Researcher: The target is an acylphosphatase-like domain-containing protein from Methylobacteriaceae.

Target sequence: MKPTDDSTVETAEIQIRGRIDAEAFREFVSLYSRRLDLQGECELVDVDALTIVVRGRKALVAMLATACSLGPARSMVHDIRISVRPNDPSSLRQQSRAPDSY

Starting nanobody, numbered sequentially along its chain: QVQLVESGGGLVQAGGSLRLSCAASGIILRSSDVGWYRQAPGKERELVAGISSDDDEIYYADSVKGRFTISRDNAKNTVYLQMNSLKPEDTAVYYCAAADESEEVKVYWGQGTQVTVSS

Predicted starting complex, target first:
């Protein structure tokens, strides 16, 4: 049996740039990840950039990215990018040597 | 330019039903990830239901499972939220949001529609 909900689990990177309070954003991401049953971790790449590595259902990953566009109060998000990691390393190597900050 | 317009909100008694619509212009919802969010006074905006692009993967918050149904009409470029068995705790402003699948993700929000459920 192949339920559609299990077949759409992915690992993605959400790259966020803007004026960000990193501590407030970590709490925001933690709250939303718990609500959406996602496994996400937030890492500061630069003073004005965050990367969230998140695993879960594709629709929920997109919804987390949408919520991040508003962010916690007093944040100003300028750019969001999502890249999905390949779940099969049949290519030469995975594309996670280092997160692109830009 | 992109616009999302929510409609269908209003006042309804507990146990009643409403259907919300999110009509889009300037963006094709079939190829977008679309979510319905709600925000009650004094609370954070929370995701209620979502539908992914292309494969129609669907999510519901636990609080609305079995009562709410998200659907998409690609011919009308519209996403719906059918809300049945409404409860007073469903009272909120409901927003639709869409995420473009271009290389640089762009997120668009509607202005919201009020849903009020009286006991």
């Amino acid at each position: 049996m192949k339920p559609t909900d299990d077949s759409t689990v992915e690992t993605a990177e959400i790259q966020i740039r803007g004026r960000i309070d990193a501590e407030a954003f970590r709490e925001f991401v933690s709250l939303y990840s718990r609500r959406l049953d996602l496994q996400g971790e937030c890492e500061l790449v630069d003073v004005d950039a965050l990367t969230i590595v998140v695993r879960g259902r594709k629709a929920l990953v997109a919804m987390l990215a949408t919520a991040c566009s508003l962010g916690p109060a007093r944040s100003m998000v300028h750019d969001i990018r999502i890249s999905v990691r390949p779940n099969d390393p049949s290519s030469l190597r995975q594309q996670s040597r280092a997160p692109d900050s830009y | 330019q992109v616009q999302l317009v929510e409609s269908g909100g209003g006042l309804v008694q507990a146990g009643g039903s409403l259907r919300l619509s999110c009509a889009a212009s300037g963006i094709i919802l079939r190829s977008s990830d679309v979510g319905w969010y709600r925000q009650a006074p004094g609370k954070e905006r929370e995701l209620v239901a979502g539908i992914s692009s292309d494969d129609d993967e669907i999510y519901y918050a636990d609080s609305v499972k079995g009562r709410f149904t998200i659907s998409r009409d690609n011919a009308k470029n519209t996403v719906y939220l059918q809300m049945n068995s409404l409860k007073p705790e469903d009272t909120a402003v409901y927003y639709c949001a869409a995420a473009d699948e271009s290389e640089e993700v762009k997120v668009y929000w509607g202005q919201g529609t009020q849903v009020t459920v009286s006991s």

Modeller: All the structures and binding effects we discuss are computed predictions, not measurements.

Researcher: Does the binder attach to the target better after A99Y, in its CDR3?

Modeller: Yes, it is predicted to attach far better. Alanine only grazes target T66, whereas tyrosine lies against target A62 and I82, probably filling space between a helix and a strand. Elsewhere, binder D54 gains a salt bridge to target K58, and binder E104 no longer sits near the like-charged target D79, although binder V105 loses contact with target I82. The A99Y variant becomes the incumbent, the design that each new round starts from until it is beaten.

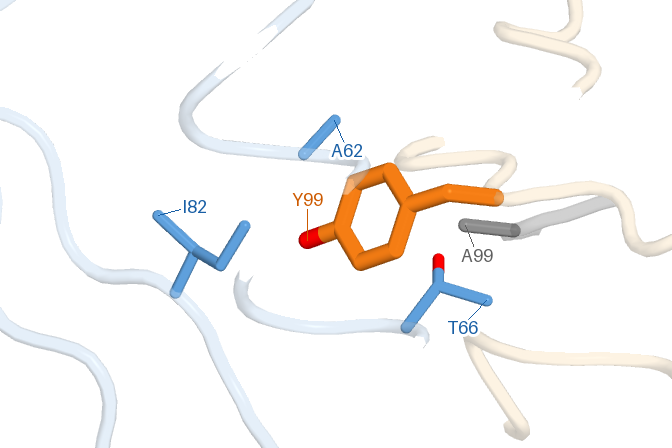
A99Y, with the old side chain in gray, the new one in orange and target A62, T66 and I82 in blue. Throughout, dashed lines are the polar contacts of just the one model drawn; the description keeps to bonds found in a majority of the models.

Researcher: Will A97W, also in CDR3, let the binder engage more strongly?

Modeller: No, less strongly in the model, so A97 stays. Tryptophan turns alanine's faint contact with target T66 into a fuller one, but the binder shifts. It gains contacts around target L70 and A73, while binder D33 leaves target A62 and binder Y37 loses both its hydrogen bond to the target M63 backbone and its contact with T66. Making room for the ring seems to cost more than it returns.

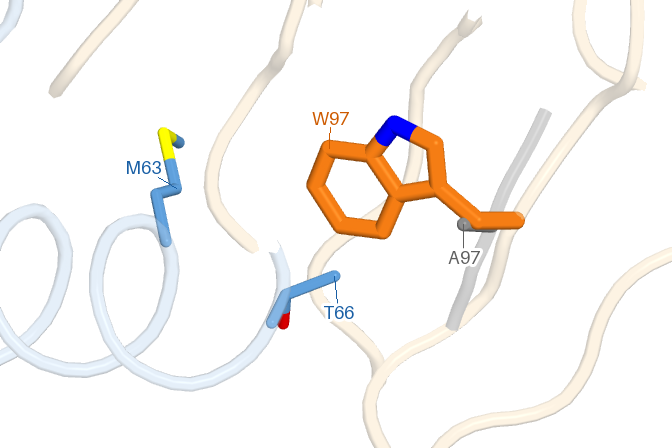
A97W beside target M63 and T66.

Researcher: If I introduce Y99P, does binding go down?

Modeller: Yes, predicted binding drops sharply. Proline gives up tyrosine's contacts with target A62 and I82 and just brushes T66. The pose moves, bringing binder V105 against target I80 and I82, but that apparently cannot make up for the missing aromatic ring. Y99 stays.

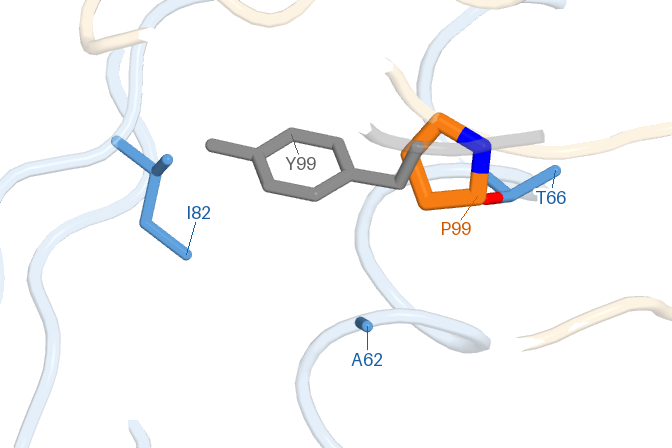
Y99P with target A62, T66 and I82.

Researcher: Compare S52K, in CDR2, with the incumbent. Which binds more tightly?

Modeller: The incumbent, by a wide predicted margin. Serine makes marginal contact with target A59, on a helix. With lysine the binder cannot be placed reliably, so there are no new contacts to interpret. A long, charged side chain may simply not fit here.

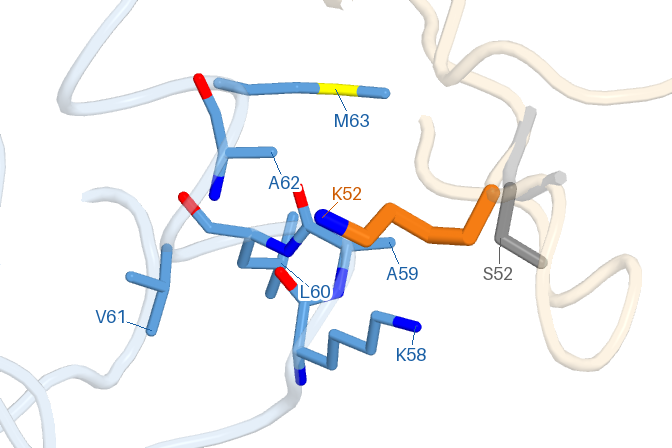
S52K laid onto the earlier design's pose, with target K58, A59, L60 and M63.

Researcher: What does E104R, in CDR3, do to binding?

Modeller: It is predicted to impair binding, so E104 stays. Glutamate only skims target R81, and arginine only skims target I82. Replacing a negative charge with a positive one near a target arginine could be unfavorable, but contacts this faint don't settle the cause.

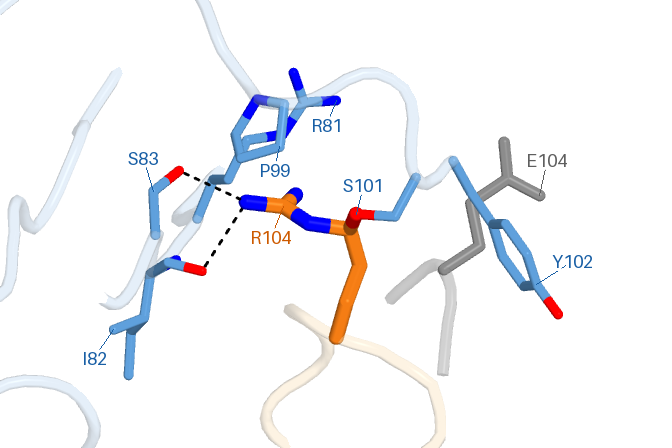
E104R, with the old binder laid onto the new pose, near target R81, I82 and S83.

Researcher: Is binding gained or reduced with G35D, in CDR1?

Modeller: Greatly reduced, according to the prediction. Glycine lies just within reach of target M63, and the aspartate variant has no dependable pose. My inference is that a carboxylate is both cramped and poorly solvated beside that hydrophobic methionine. G35 is kept.

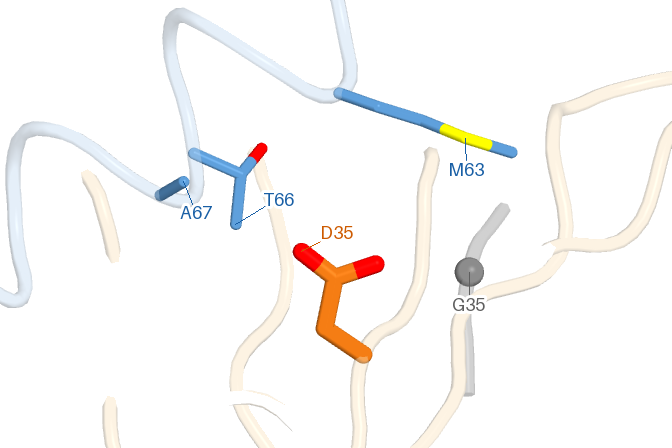
G35D with target M63, T66 and A67.

Researcher: Does the binder attach better after Y59A, in CDR2?

Modeller: No, it is expected to attach far less well. Tyrosine rests on two helical target leucines, L36 and L60, while alanine reaches only L60, which suggests lost hydrophobic cover. Binder L47 also loses its backbone hydrogen bond to target Y32, and binder Y99 leaves target A62. A new hydrogen bond from the binder I58 backbone to target R57 doesn't appear to compensate. Y59 stays.

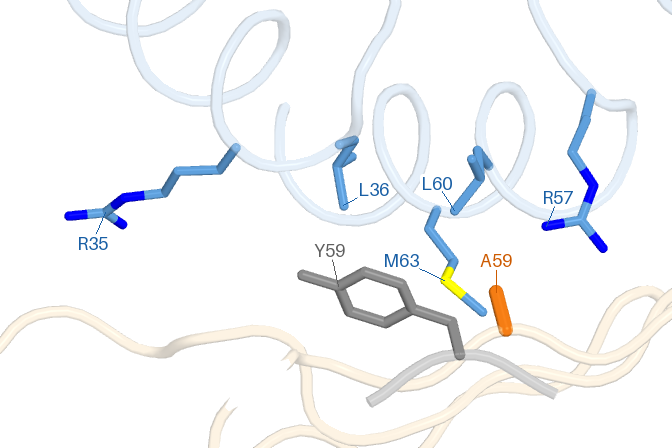
Y59A among target R35, L36, R57, L60 and M63.

Researcher: Will S52Y let the binder engage the target more strongly?

Modeller: No, the computed binding is much weaker, and the incumbent stands. Serine's light touch on target A59 gives way to a complex too uncertain to read. Tyrosine and lysine differ in chemistry yet fare alike here, which points to their size as the problem.

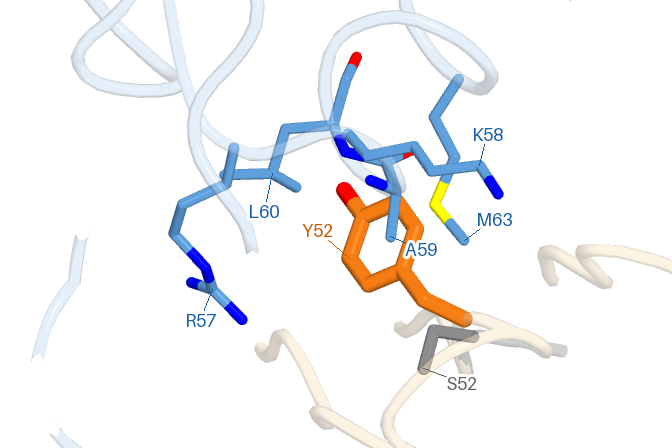
S52Y laid onto the earlier design's pose, with target R57, K58, A59, L60 and M63.

Researcher: And if I introduce Y99K, does binding go down?

Modeller: Yes, it falls steeply in the model. Lysine keeps the contact with target A62 but trades I82 for A65, and the binder changes position. Its flexible chain can lie along the helix, yet it is probably a poor replacement for a broad, uncharged ring. The substitution is dropped.

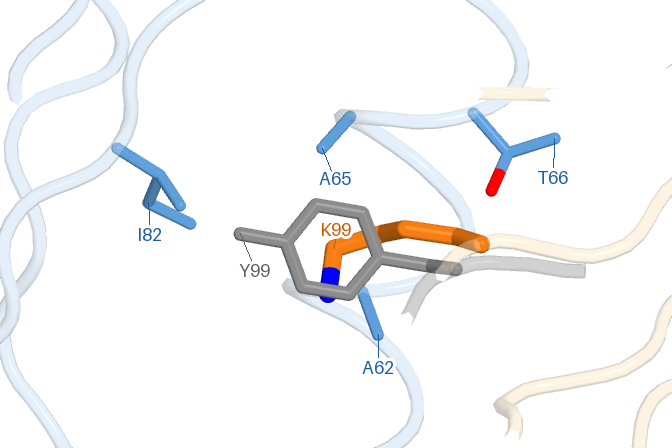
Y99K with target A62, A65, T66 and I82.

Researcher: Which binds more tightly, the Y99D variant or the incumbent?

Modeller: The incumbent is predicted to bind far more tightly. No trustworthy arrangement emerges with aspartate. Target A62 and I82, which tyrosine covers, have nonpolar side chains, so they would presumably offer little to a short, negatively charged one.

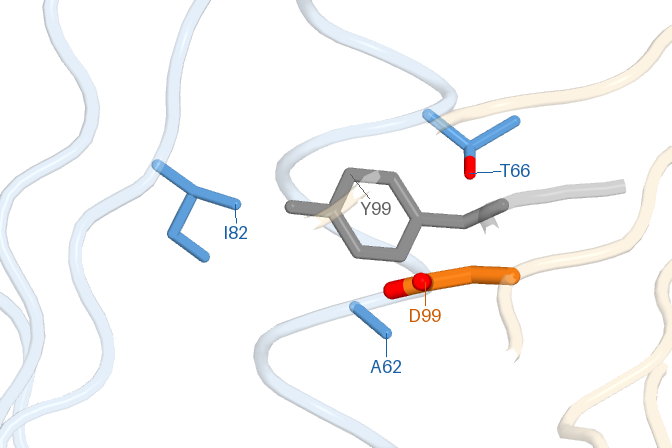
Y99D with target A62, T66 and I82.

Researcher: Explain what G50D, in CDR2, does to binding.

Modeller: It severely impairs modelled binding, so G50 remains. Like binder G35, this glycine has only a glancing contact with target M63, and aspartate again leaves the binder's placement unresolved. Having no side chain at these positions may be what leaves room for the methionine.

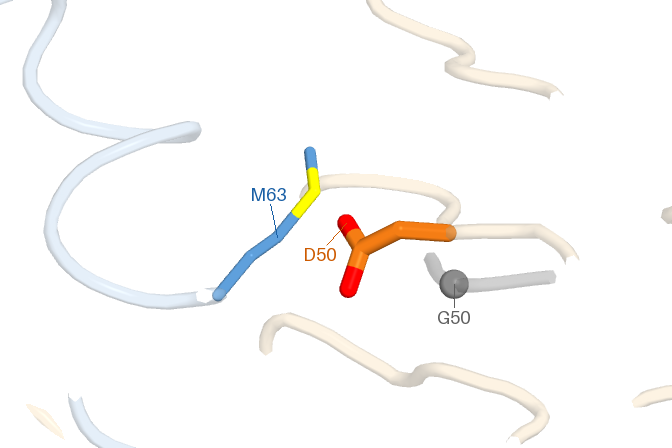
G50D beside target M63.

Researcher: Is binding gained or reduced with Y59I?

Modeller: Reduced, in the prediction, though less severely than with alanine. Isoleucine holds on to target L60 and adds target A59, but loses L36. A medium-sized hydrophobic side chain seems to do part of the job, while only tyrosine, of the three, spans both leucines. The binder keeps Y59.

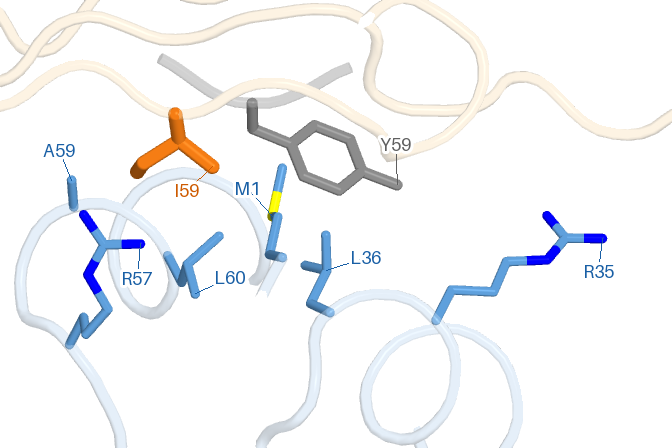
Y59I with target L36, R57, A59 and L60.

Researcher: After S52P, does the binder attach better than before?

Modeller: Yes, it is predicted to attach better. Proline settles against target A59, which serine hardly reaches. Its compact, nonpolar ring plausibly suits alanine's methyl group without needing the room that lysine or tyrosine would. The binder E57 backbone also gains a hydrogen bond to target R57, while the salt bridge from binder D54 to target K58 is lost. The incumbent now carries A99Y and S52P.

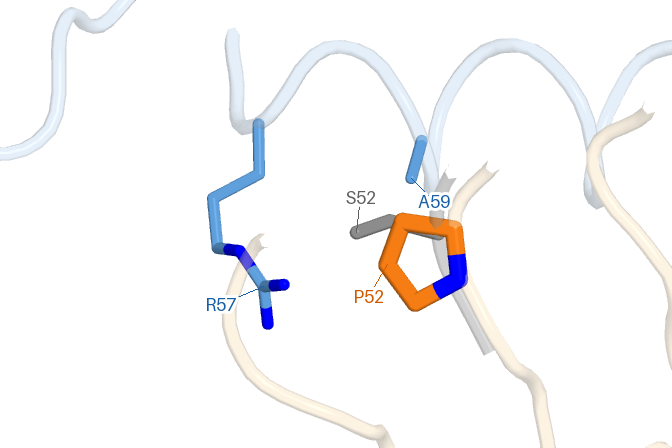
S52P beside target R57 and A59.

Researcher: Will Y99H let that new incumbent engage more strongly?

Modeller: No, far less strongly, as computed. Histidine retains target A62 but not I82, and binder D33 loses contact with target A59. Binder E101 gains a salt bridge to target K58, evidently not enough. A smaller, more polar ring seems unable to stand in for tyrosine, so Y99 stays.

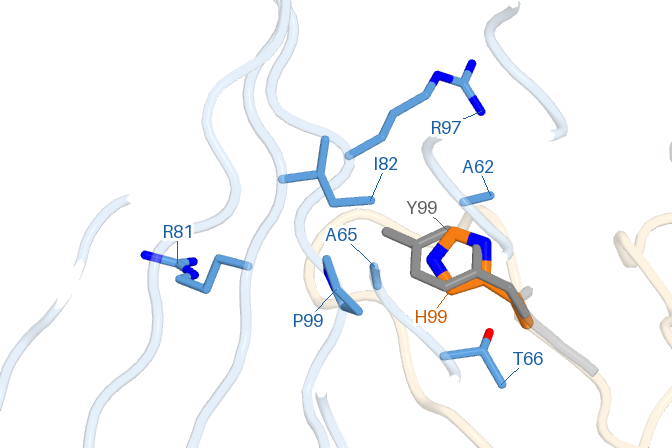
Y99H with target A62, A65, T66 and I82.

Researcher: If I introduce A97I in this round, does binding go down?

Modeller: Yes, a large drop is predicted, and A97 is retained. Alanine sits at the very edge of contact with target T66, and isoleucine yields no reliable pose. Space is probably limited, but size alone can't explain why the larger tryptophan cost less. Isoleucine's branching close to the backbone may be especially awkward.

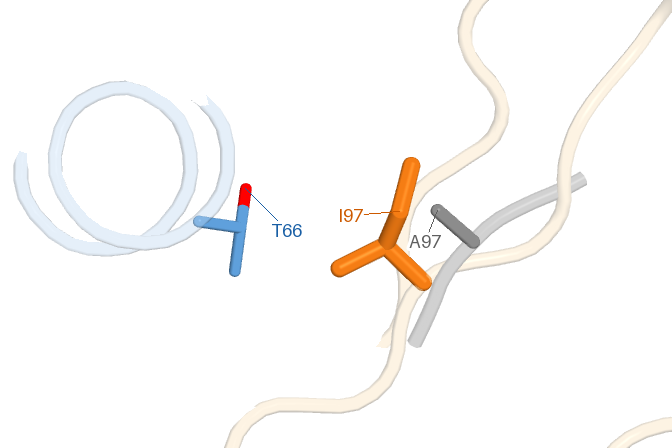
A97I beside target T66.

Researcher: Compare G50Q with the incumbent. Which binds more tightly?

Modeller: The incumbent does, and the predicted gap is large. Glycine just grazes target M63, and with glutamine the model finds no convincing placement. Since neutral glutamine fares much like aspartate, crowding is a likelier cause than charge alone. G50 stays.

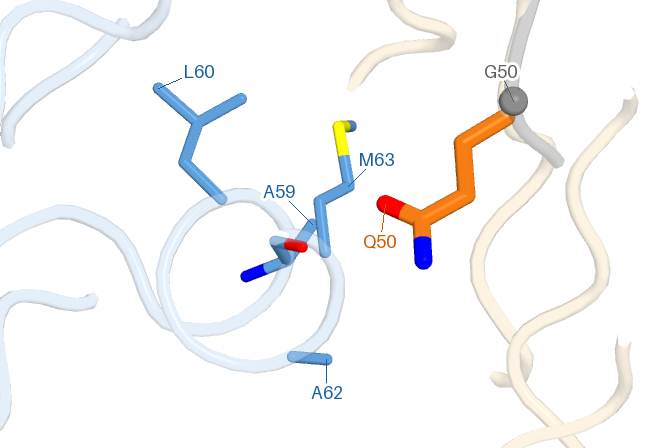
G50Q with target A59, L60, A62 and M63.

Researcher: What does V107I, in CDR3, do to binding?

Modeller: It enhances binding in the model, so this variant becomes the incumbent. Both side chains lie against target T66 and S69, and isoleucine actually loses valine's contact with target I80. Elsewhere, binder E101 gains a salt bridge to target K58, and binder V105 takes over from Y99 against target I82. The extra carbon may help the loop settle, but the contacts at position 107 don't themselves explain the gain.

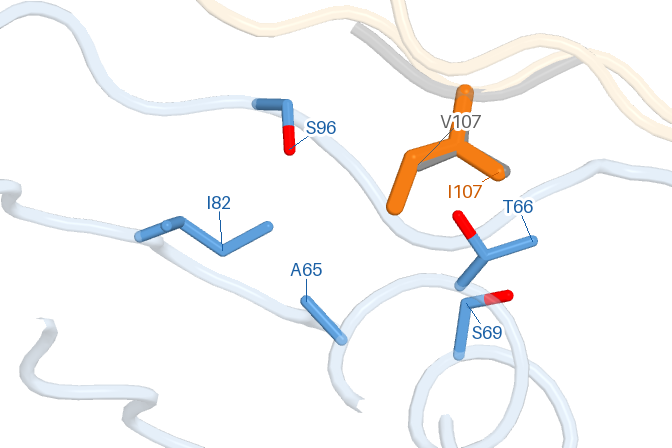
V107I, with the old binder laid onto the new pose, near target A65, T66, S69 and I82.

Researcher: Which design is best overall?

Modeller: The one carrying A99Y, S52P and V107I. It is predicted to bind far better than the starting nanobody, and its interface is modelled with confidence.

Final sequence: QVQLVESGGGLVQAGGSLRLSCAASGIILRSSDVGWYRQAPGKERELVAGIPSDDDEIYYADSVKGRFTISRDNAKNTVYLQMNSLKPEDTAVYYCAAYDESEEVKIYWGQGTQVTVSS

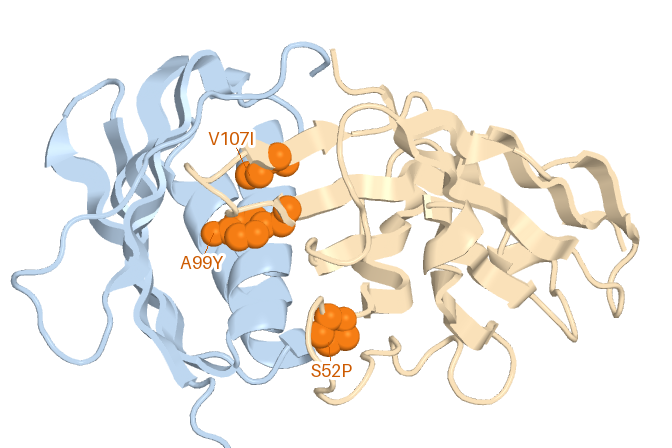
The whole final complex, with the target in pale blue, the binder in pale orange and the side chains changed by S52P, A99Y and V107I as orange spheres.

Researcher: So what does this target want from a binder?

Modeller: The predictions favor close, largely nonpolar cover of the target helix running from K58 to L70, and of nearby L36 and I82. At binder position 99, against target A62, tyrosine does far better than alanine, proline, lysine, aspartate or histidine. Tyrosine is also preferred at binder position 59, where it spans target L36 and L60. Compact proline suits binder position 52, beside target A59, and isoleucine beats valine at 107, over target T66 and S69.

Binder framework residues Y37, R45, L47 and W109 also lie along that helix, and binder E46, D56 and E101 form salt bridges with basic target residues, though no substitution tests these directly.

The predictions disfavor adding bulk where the binder seems to sit closest. They prefer glycine at binder positions 35 and 50, facing target M63, and alanine at 97, facing target T66. They also argue against lysine or tyrosine at binder position 52 and against arginine at 104. On this target, a faint contact often seems to mark a tight fit with little room to fill.